The binder covers the C-terminal stretch of its target, a CTP synthetase sequence that may represent a single domain. This surface runs from a strand and loop bearing leucine and valine side chains, through a glutamate-rich helix, into a short acidic tail containing a proline.

The target sequence is: MKAIVVGPDRGIVDALESEGVEVISIEGVASGERLEDAGVADADLLVITDAAEATAIPVAREQNADLKTVAYTPDSMPEFVKGVLDLAVDPALLGPETVAEELVEPDS

The starting binder is an antibody Fv: VH: QVQLVQSGAEVKKPGSSVKVSCKASGYIFEERYISWVRQAPGQGLEWMGRILAKFDIINYAQKFQGRVTITADKSTSTAYMELSSLRSEDTAVYYCARVHSLGPRGPFILYWGQGTTVTVSS VL: QSVLTQPPSASGTPGQRVTISCSGSSSNIGLNGVNWYQQLPGTAPKLLIYDDNERLRGVPDRFSGSKSGTSASLAISGLQSEDEADYYCAAWDGSSYSTVFGGGIKLTVL

Predicted structure:
Amino acid sequence: MKAIVVGPDRGIVDALESEGVEVISIEGVASGERLEDAGVADADLLVITDAAEATAIPVAREQNADLKTVAYTPDSMPEFVKGVLDLAVDPALLGPETVAEELVEPDS
Amino acid sequence: QVQLVQSGAEVKKPGSSVKVSCKASGYIFEERYISWVRQAPGQGLEWMGRILAKFDIINYAQKFQGRVTITADKSTSTAYMELSSLRSEDTAVYYCARVHSLGPRGPFILYWGQGTTVTVSS
Amino acid sequence: QSVLTQPPSASGTPGQRVTISCSGSSSNIGLNGVNWYQQLPGTAPKLLIYDDNERLRGVPDRFSGSKSGTSASLAISGLQSEDEADYYCAAWDGSSYSTVFGGGIKLTVL
Repeated sequence: MKAIVVGPDRGIVDALESEGVEVISIEGVASGERLEDAGVADADLLVITDAAEATAIPVAREQNADLKTVAYTPDSMPEFVKGVLDLAVDPALLGPETVAEELVEPDS
Repeated sequence: QVQLVQSGAEVKKPGSSVKVSCKASGYIFEERYISWVRQAPGQGLEWMGRILAKFDIINYAQKFQGRVTITADKSTSTAYMELSSLRSEDTAVYYCARVHSLGPRGPFILYWGQGTTVTVSS
Repeated sequence: QSVLTQPPSASGTPGQRVTISCSGSSSNIGLNGVNWYQQLPGTAPKLLIYDDNERLRGVPDRFSGSKSGTSASLAISGLQSEDEADYYCAAWDGSSYSTVFGGGIKLTVL
């Protein structure tokens, strides 16, 4: 399983790696080119931890229609990601270890 | 590795109560729902209720409302189900189960305890 | 007192394909994933299929799930003697705020 994480870590990178997930982190703007270079075409997960990078979601989904898209941020996601954002999780409700475990279940 | 280990079998008289324990390990106990499901001899599965210990969110099936009490102890990672005013038709195997709760397709039970047999007889 | 409807029994011979049905409503199967559990005698149920058609790791690919509207099916191809068990469908029901189960179907392998 391979994940791309965009934004601050919030503990989710270490948690995903503890579940055996290969993680590629993008810091700063996640352009379509940077998503391609990170290998989005063959990734299983995209995790957005910064709502300012929400445009990465529709861009990544155009490059990989099967990509599971997740927001892990306290902030509300903009309306334009509706329909292409599969999950939104507030870090105050679930810690990164629990979220990472649920994201790899039941196939872990 | 997720494990749910339940307390041992019990024999009870009508009108009494039973309290079944379910000790969880291998995950952050308070952040996941635990459901309770029973199965009478030769019968199907019957959902009783659930708890999310982190926020003390509890839901009961309407059939058991008023007779069932579901609790949790975060310090011991243990969930409890207590059923009062026992009758012979409460004879069943009682399961605790850990729920997978994220995703747009709703929650489902992923891991089951081994079950606890409760026999209600006079 | 199952909310989901399943036939009480089914049978087949080794090598056959059998299909096990499950019928629900818009508040459960119509909105939420159908999950399938196998229960061998004297044991706890075990998950086979989640989210209508997703096979849990380690479940043989001769088990498959499908859904159409408020009806779901579990198919078992290449039937084997170890498939003799009870099978339950389940789904979350948003109106009762609970998990609902089928009555279970006893599969006999002749």

Residues are numbered sequentially along each chain, without a standard antibody scheme. Binder residues are marked VH or VL, and the rest belong to the target. All structures and binding outcomes here are predictions from modeled interfaces, not measurements.

## Mutant 1: VH S101H

VH Ser101, in CDR-H3, hydrogen-bonds through its backbone to target Glu102. Relative to the starting design, S101H is predicted to make a better binder, and this mutant becomes the running best.

VH His101 keeps the backbone bond. VH Arg98 gains a salt bridge to Glu102, while VH Arg32 loses its bridge to Glu105 and VH Lys54 its bond to the Leu93 backbone. These mixed shifts do not clearly explain the gain.

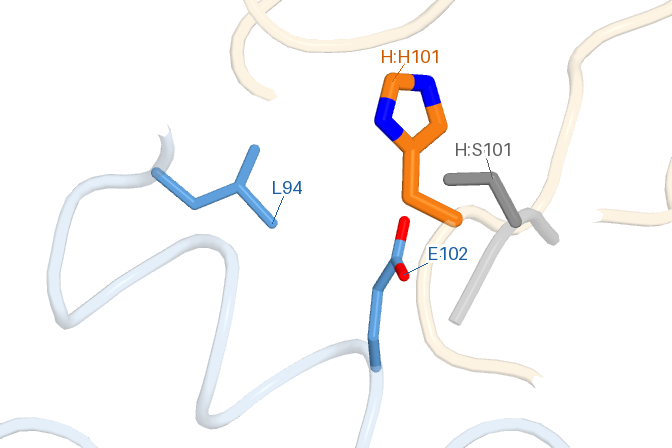
VH S101H is shown with target Leu94 and Glu102, with the old side chain gray, the new one orange and target residues blue. Only one of the repeated predictions is pictured each time, with dashes for its possible hydrogen bonds; only those that persist from model to model count as bonds in the text.

## Mutant 2: VH H100F

VH His100, also in CDR-H3, rests against target Glu102 and Pro106 and hydrogen-bonds to Glu105. The predicted binding call for H100F is a large loss, so histidine stays.

The mutant cannot be placed reliably on the target. Phenylalanine keeps a flat ring but has no polar atoms on it, which probably suits this acidic patch poorly.

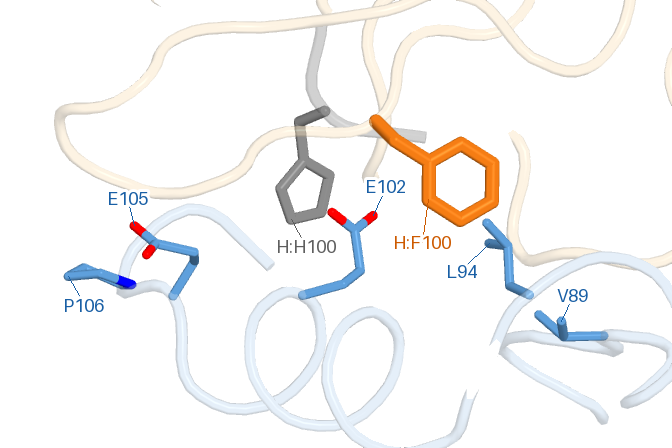
VH H100F is shown with target Val89, Leu94, Glu102, Glu105 and Pro106.

## Mutant 3: VH I28H, H100Q and Y111W

VH Ile28, in CDR-H1, grazes target Glu97 and Thr98. In CDR-H3, VH His100 contacts Glu102, Glu105 and Pro106, and VH Tyr111 lies against Glu105. With I28H, H100Q and Y111W together, predicted binding moves sharply downward, and none is kept.

No dependable model of the complex emerges. Losing VH His100 is a plausible cause given the previous mutant, but the effects of these substitutions cannot be separated.

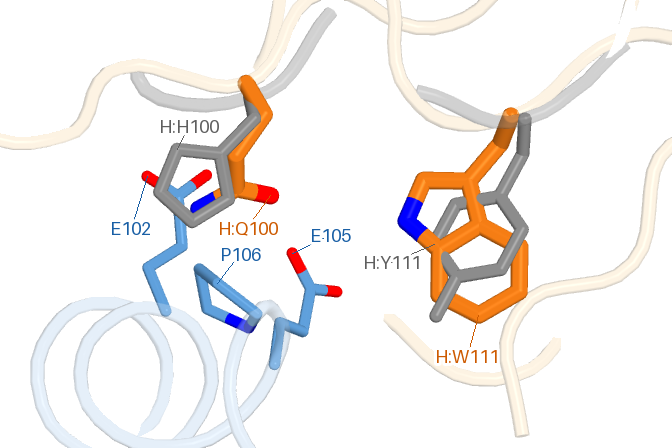
VH H100Q and Y111W are laid onto the earlier design's pose beside target Glu102, Glu105 and Pro106.

## Mutant 4: VH H100L

Leucine replaces VH His100, which sits against target Glu102 and Pro106 and bonds to Glu105. Relative to the running best, H100L is predicted to make a far poorer binder and is dropped.

The binding orientation is too uncertain to read contacts from. Like phenylalanine, leucine offers a carboxylate no side-chain hydrogen bond, suggesting that hydrophobic bulk is insufficient here.

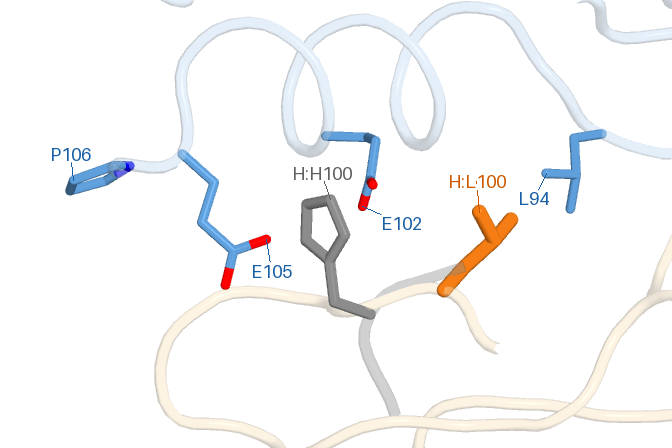
VH H100L is shown with target Leu94, Glu102, Glu105 and Pro106.

## Mutant 5: VH R98N

VH Arg98, at the base of CDR-H3, forms salt bridges with target Glu102 and Glu105. The computed binding call for R98N is a large loss, and arginine remains.

The model offers no trustworthy arrangement of the complex. Asparagine is shorter and neutral, so it probably lacks both the reach and the charge to engage these glutamates.

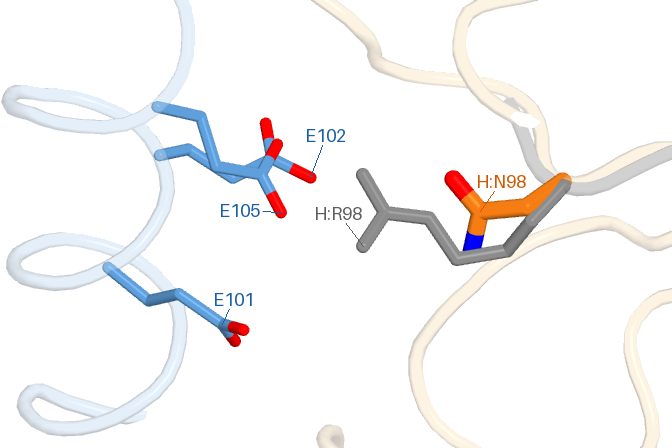
VH R98N is laid onto the earlier design's pose beside target Glu101, Glu102 and Glu105.

## Mutant 6: VH K54Y

VH Lys54, in CDR-H2, only brushes target Ala92 and Leu93 in the running best. The direction of predicted binding with K54Y is downward, so lysine stays.

The tyrosine finds no consistent contact, and VH Glu31 loses its hydrogen bond to the Gly95 backbone. Lysine may contribute general attraction to the acidic target, or the rigid ring may disturb neighboring CDR-H1.

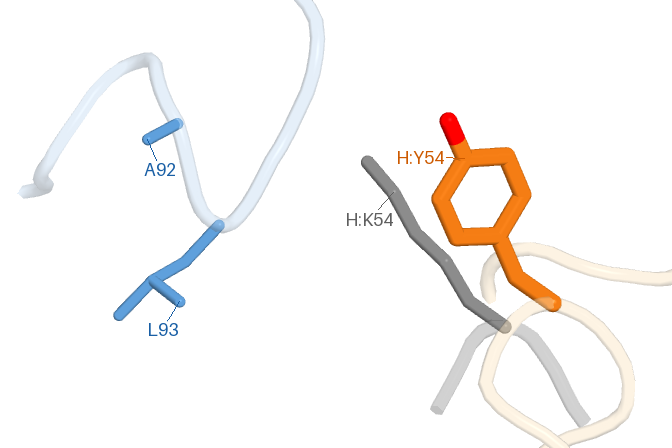
VH K54Y is shown with target Ala92 and Leu93.

## Mutant 7: VH G103S

VH Gly103, in CDR-H3, makes only glancing contact with target Leu87. Relative to the running best, G103S is predicted to make a better binder, and it is carried forward with VH S101H.

Serine touches Leu87 just as lightly, while VH Lys54 regains its bond to the Leu93 backbone. Because serine allows fewer backbone conformations than glycine, it may steady the loop, although the local contacts do not establish this.

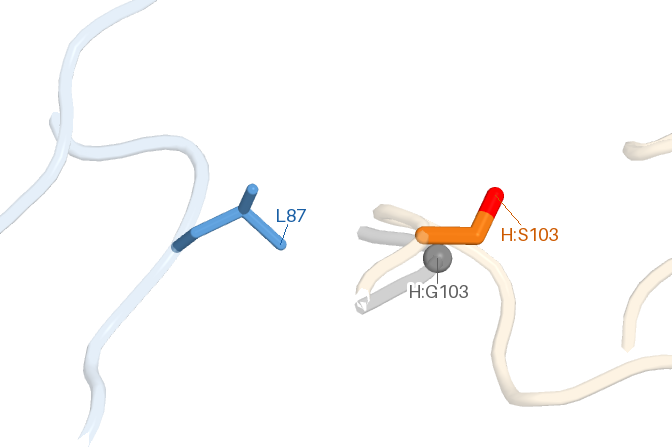
VH G103S is shown with target Leu87.

## Mutant 8: VH L110R

VH Leu110, late in CDR-H3, lies against target Glu105. The predicted binding call for L110R is a large loss, and leucine is retained.

The arginine hardly contacts Glu105 and forms no salt bridge. A positive charge near an acid still needs suitable geometry, and this substitution appears to give up useful packing with nothing in return.

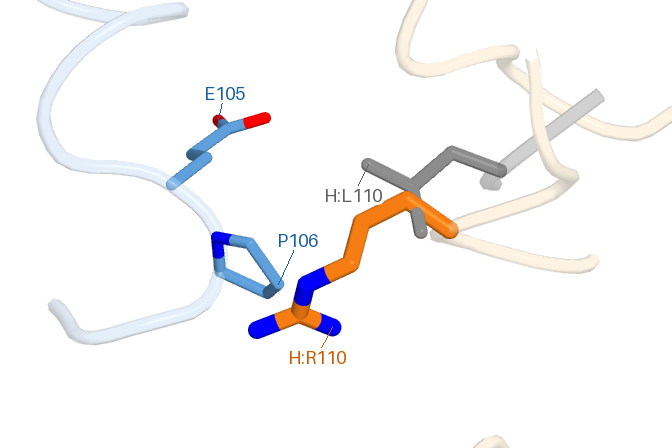
VH L110R is shown with target Glu105 and Pro106.

## Mutant 9: VH H100S

Serine replaces VH His100, the neighbor of target Glu102 and Pro106 and hydrogen-bond partner of Glu105. Predicted binding with H100S heads steeply downward, leaving the running best unchanged.

No reliable placement is found. Serine can donate a hydrogen bond but is probably too short to bridge the gap, so polarity alone seems insufficient.

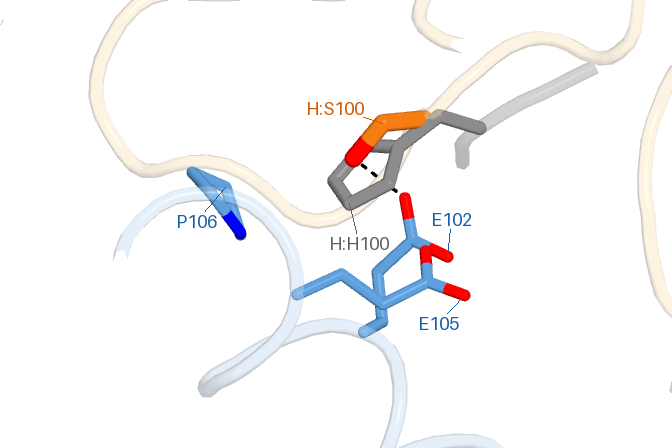
VH H100S is shown with target Glu102, Glu105 and Pro106.

## Mutant 10: VH H101N

VH His101 contacts target Glu102 through a backbone hydrogen bond. Relative to the running best, H101N is expected to make a poorer binder and is not kept.

Asparagine preserves that bond, VH Arg32 adds a bond to the Thr98 backbone, and VH Pro104 settles against Asp86. These contacts do not explain the loss, a reminder that added contacts need not mean a better design.

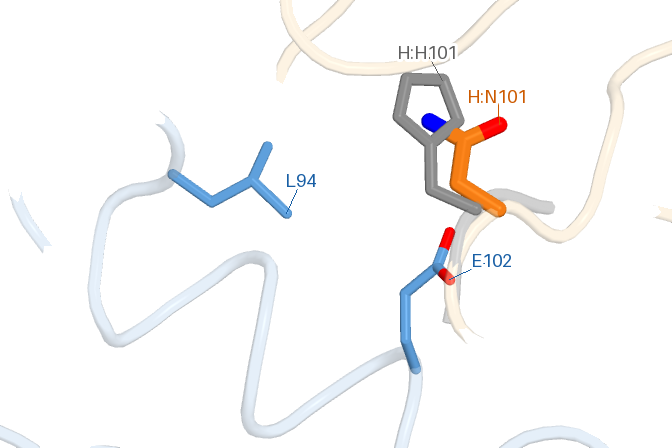
VH H101N is shown with target Leu94 and Glu102.

## Mutant 11: VH G26K, VH H101S and VL L56I

VH Gly26, in CDR-H1, skims target Glu101, and the backbone of VH His101 bonds to Glu102. VL Leu56, in CDR-L2, rests on Pro106. The predicted binding call for the combined substitutions is a gain. All enter the running best, returning VH position 101 to its original serine.

Each new residue keeps its predecessor's contact. VH Phe108 and VH Leu110 gain packing against Pro106, as does VH Pro104 against Asp86. Meanwhile VH Arg32 loses packing against Thr98, VH His100 loses it against Pro106, and VH Arg98 gives up its bridge to Glu102. Added positive charge or a better hydrophobic fit around the proline could help, but no single substitution can take the credit.

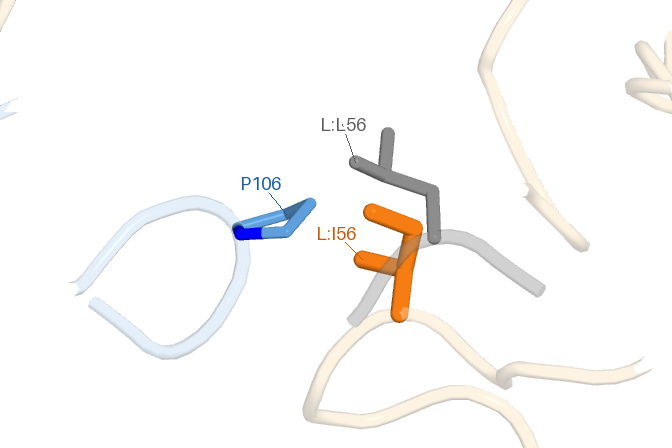
VL L56I is shown with target Pro106.

## Mutant 12: VH K26L

VH Lys26 lies at the edge of the interface, scarcely meeting target Glu101. With K26L, predicted binding shows no clear movement in either direction, and the running best keeps lysine.

Leucine makes no persistent contact. VH Arg32 gains packing against Thr98 but loses its packing against Glu102 and its bridges to Glu102 and Glu105, while VH Arg98 picks up a bridge to Glu102. Charge at VH position 26 appears dispensable in this background.

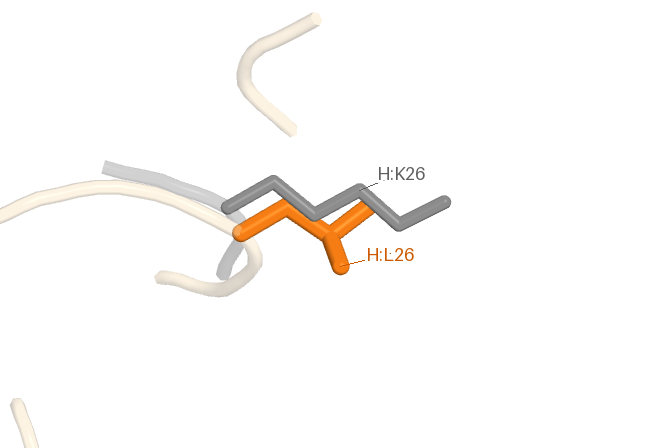
VH K26L is shown with no target residue near enough to be drawn.

## Mutant 13: VH H100K

VH His100 now lies against target Glu102 and Glu105 and hydrogen-bonds to the latter. Relative to the running best, H100K is predicted to make a better binder and is carried forward.

Lysine hydrogen-bonds to the backbones of Glu102 and Glu105 while lying along Glu105. VH Arg98 gains a bridge to Glu101, and VH Arg32 regains packing against Thr98. Backbone carbonyls are exposed where a helix ends, and a long side chain with a positive tip probably suits them. That reading fits the earlier substitutions: phenylalanine and leucine have no side-chain donor, serine is short, and glutamine, tried only in combination, is uncharged.

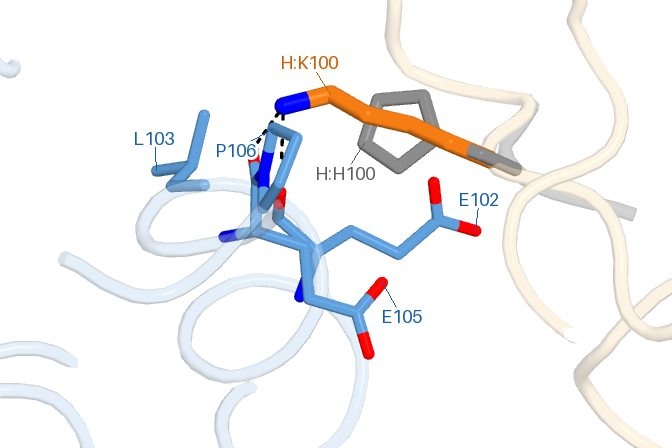
VH H100K is shown with target Glu102, Leu103, Glu105 and Pro106.

## Mutant 14: VH S101G

VH Ser101 bonds to target Glu102 through its backbone. The computed binding call for S101G is a loss, so serine stays.

Glycine makes the same bond, and the contacts leave the result unexplained. Extra loop flexibility is one possibility, though it would not account for the differences among serine, histidine and asparagine.

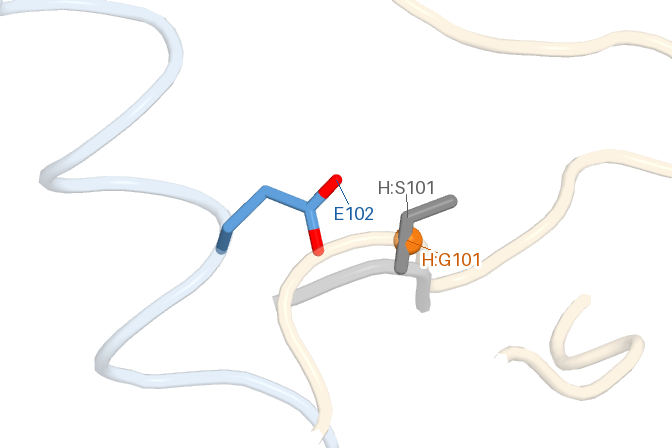
VH S101G is shown with target Glu102.

## Mutant 15: VH R98Y

VH Arg98 now forms salt bridges with target Glu101 and Glu105. The direction of predicted binding with R98Y is sharply downward, and the substitution is discarded.

Tyrosine merely grazes Glu101, and the bridges are gone. Since small and large neutral replacements both fare badly, arginine's charge is likely what matters most.

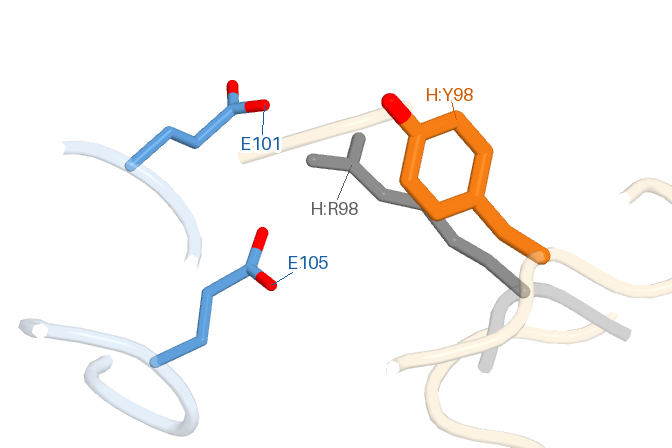
VH R98Y is shown with target Glu101 and Glu105.

## Mutant 16: VH S101A, VH L102I and VL R57N

VH Ser101 and VH Leu102 bond through their backbones to target Glu102, and the leucine nestles against Val89, Leu94, Val99 and Glu102. VL Arg57, in CDR-L2, lies against Ser108 and bonds to its backbone. Relative to the running best, these substitutions are predicted to make a far poorer binder, and none is kept.

VH Ala101 and VH Ile102 preserve the earlier contacts, and isoleucine adds Leu87. VL Asn57 has no stable contact, VH Arg32 loses its bridge to Glu105, and VH Arg98 loses its bridge to Glu101. Releasing the tail and disturbing the salt bridges may explain the drop, but no substitution is tested alone.

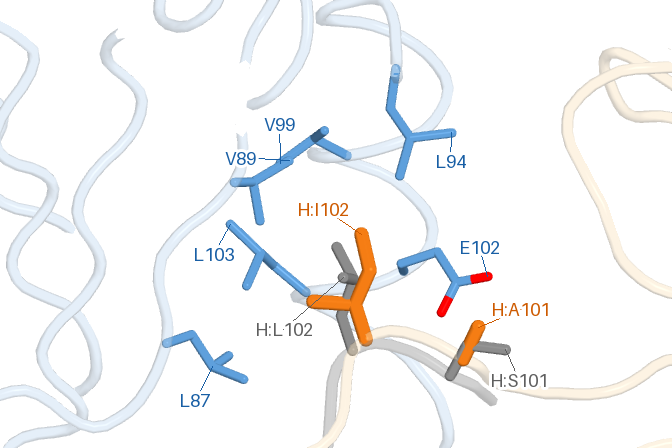
VH L102I and S101A are shown with target Leu87, Val89, Leu94, Val99, Glu102 and Leu103.

## The overall best design

Mutant 13 is the overall best, with predicted binding far better than that of the start and a confidently modeled interface. It carries VH G26K, VH H100K, VH G103S and VL L56I.

Its sequence is: VH: QVQLVQSGAEVKKPGSSVKVSCKASKYIFEERYISWVRQAPGQGLEWMGRILAKFDIINYAQKFQGRVTITADKSTSTAYMELSSLRSEDTAVYYCARVKSLSPRGPFILYWGQGTTVTVSS VL: QSVLTQPPSASGTPGQRVTISCSGSSSNIGLNGVNWYQQLPGTAPKLLIYDDNERIRGVPDRFSGSKSGTSASLAISGLQSEDEADYYCAAWDGSSYSTVFGGGIKLTVL

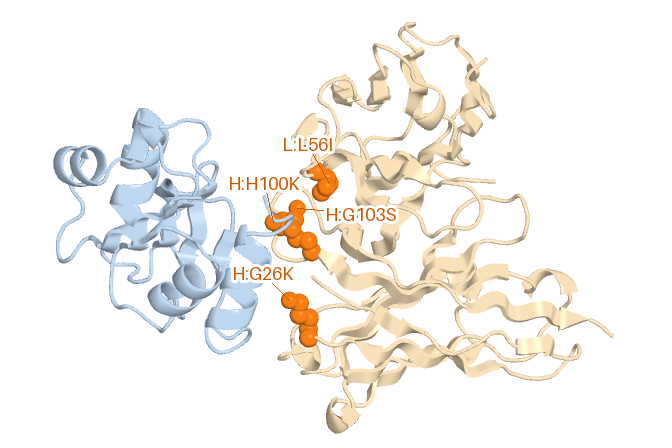
The whole final complex shows the target in pale blue and the binder in pale orange, with side chains that differ from the start as orange spheres.

Against this target, the predictions favor well-placed positive charge along the acidic helix and its exit. Arginines at VH positions 32 and 98 between them engage Glu101, Glu102 and Glu105. VH position 100 favors a hydrogen-bond donor that has reach and can carry positive charge, with lysine ahead of histidine. VH Lys26 bridges to Glu101 in the final model, although leucine does about as well in the earlier background.

Around these charges, the models favor hydrophobic packing: VH Leu102 against Val89, Leu94 and Val99, and VH Phe55 against Leu93. VH Phe108, VH Leu110, VL Tyr50 and VL Ile56 gather around Pro106. VH Glu31, VH Lys54 and VL Arg57 add hydrogen bonds to the target backbone. Many of these roles rest on modeled contacts alone, whereas single substitutions support serine over glycine at VH positions 101 and 103.

The predictions argue against neutral replacements for VH Arg98, nonpolar or short side chains at VH position 100, tyrosine at VH position 54 and asparagine at VH position 101. They also disfavor trading the packing of VH Leu110 for an arginine, however acidic the nearby surface looks.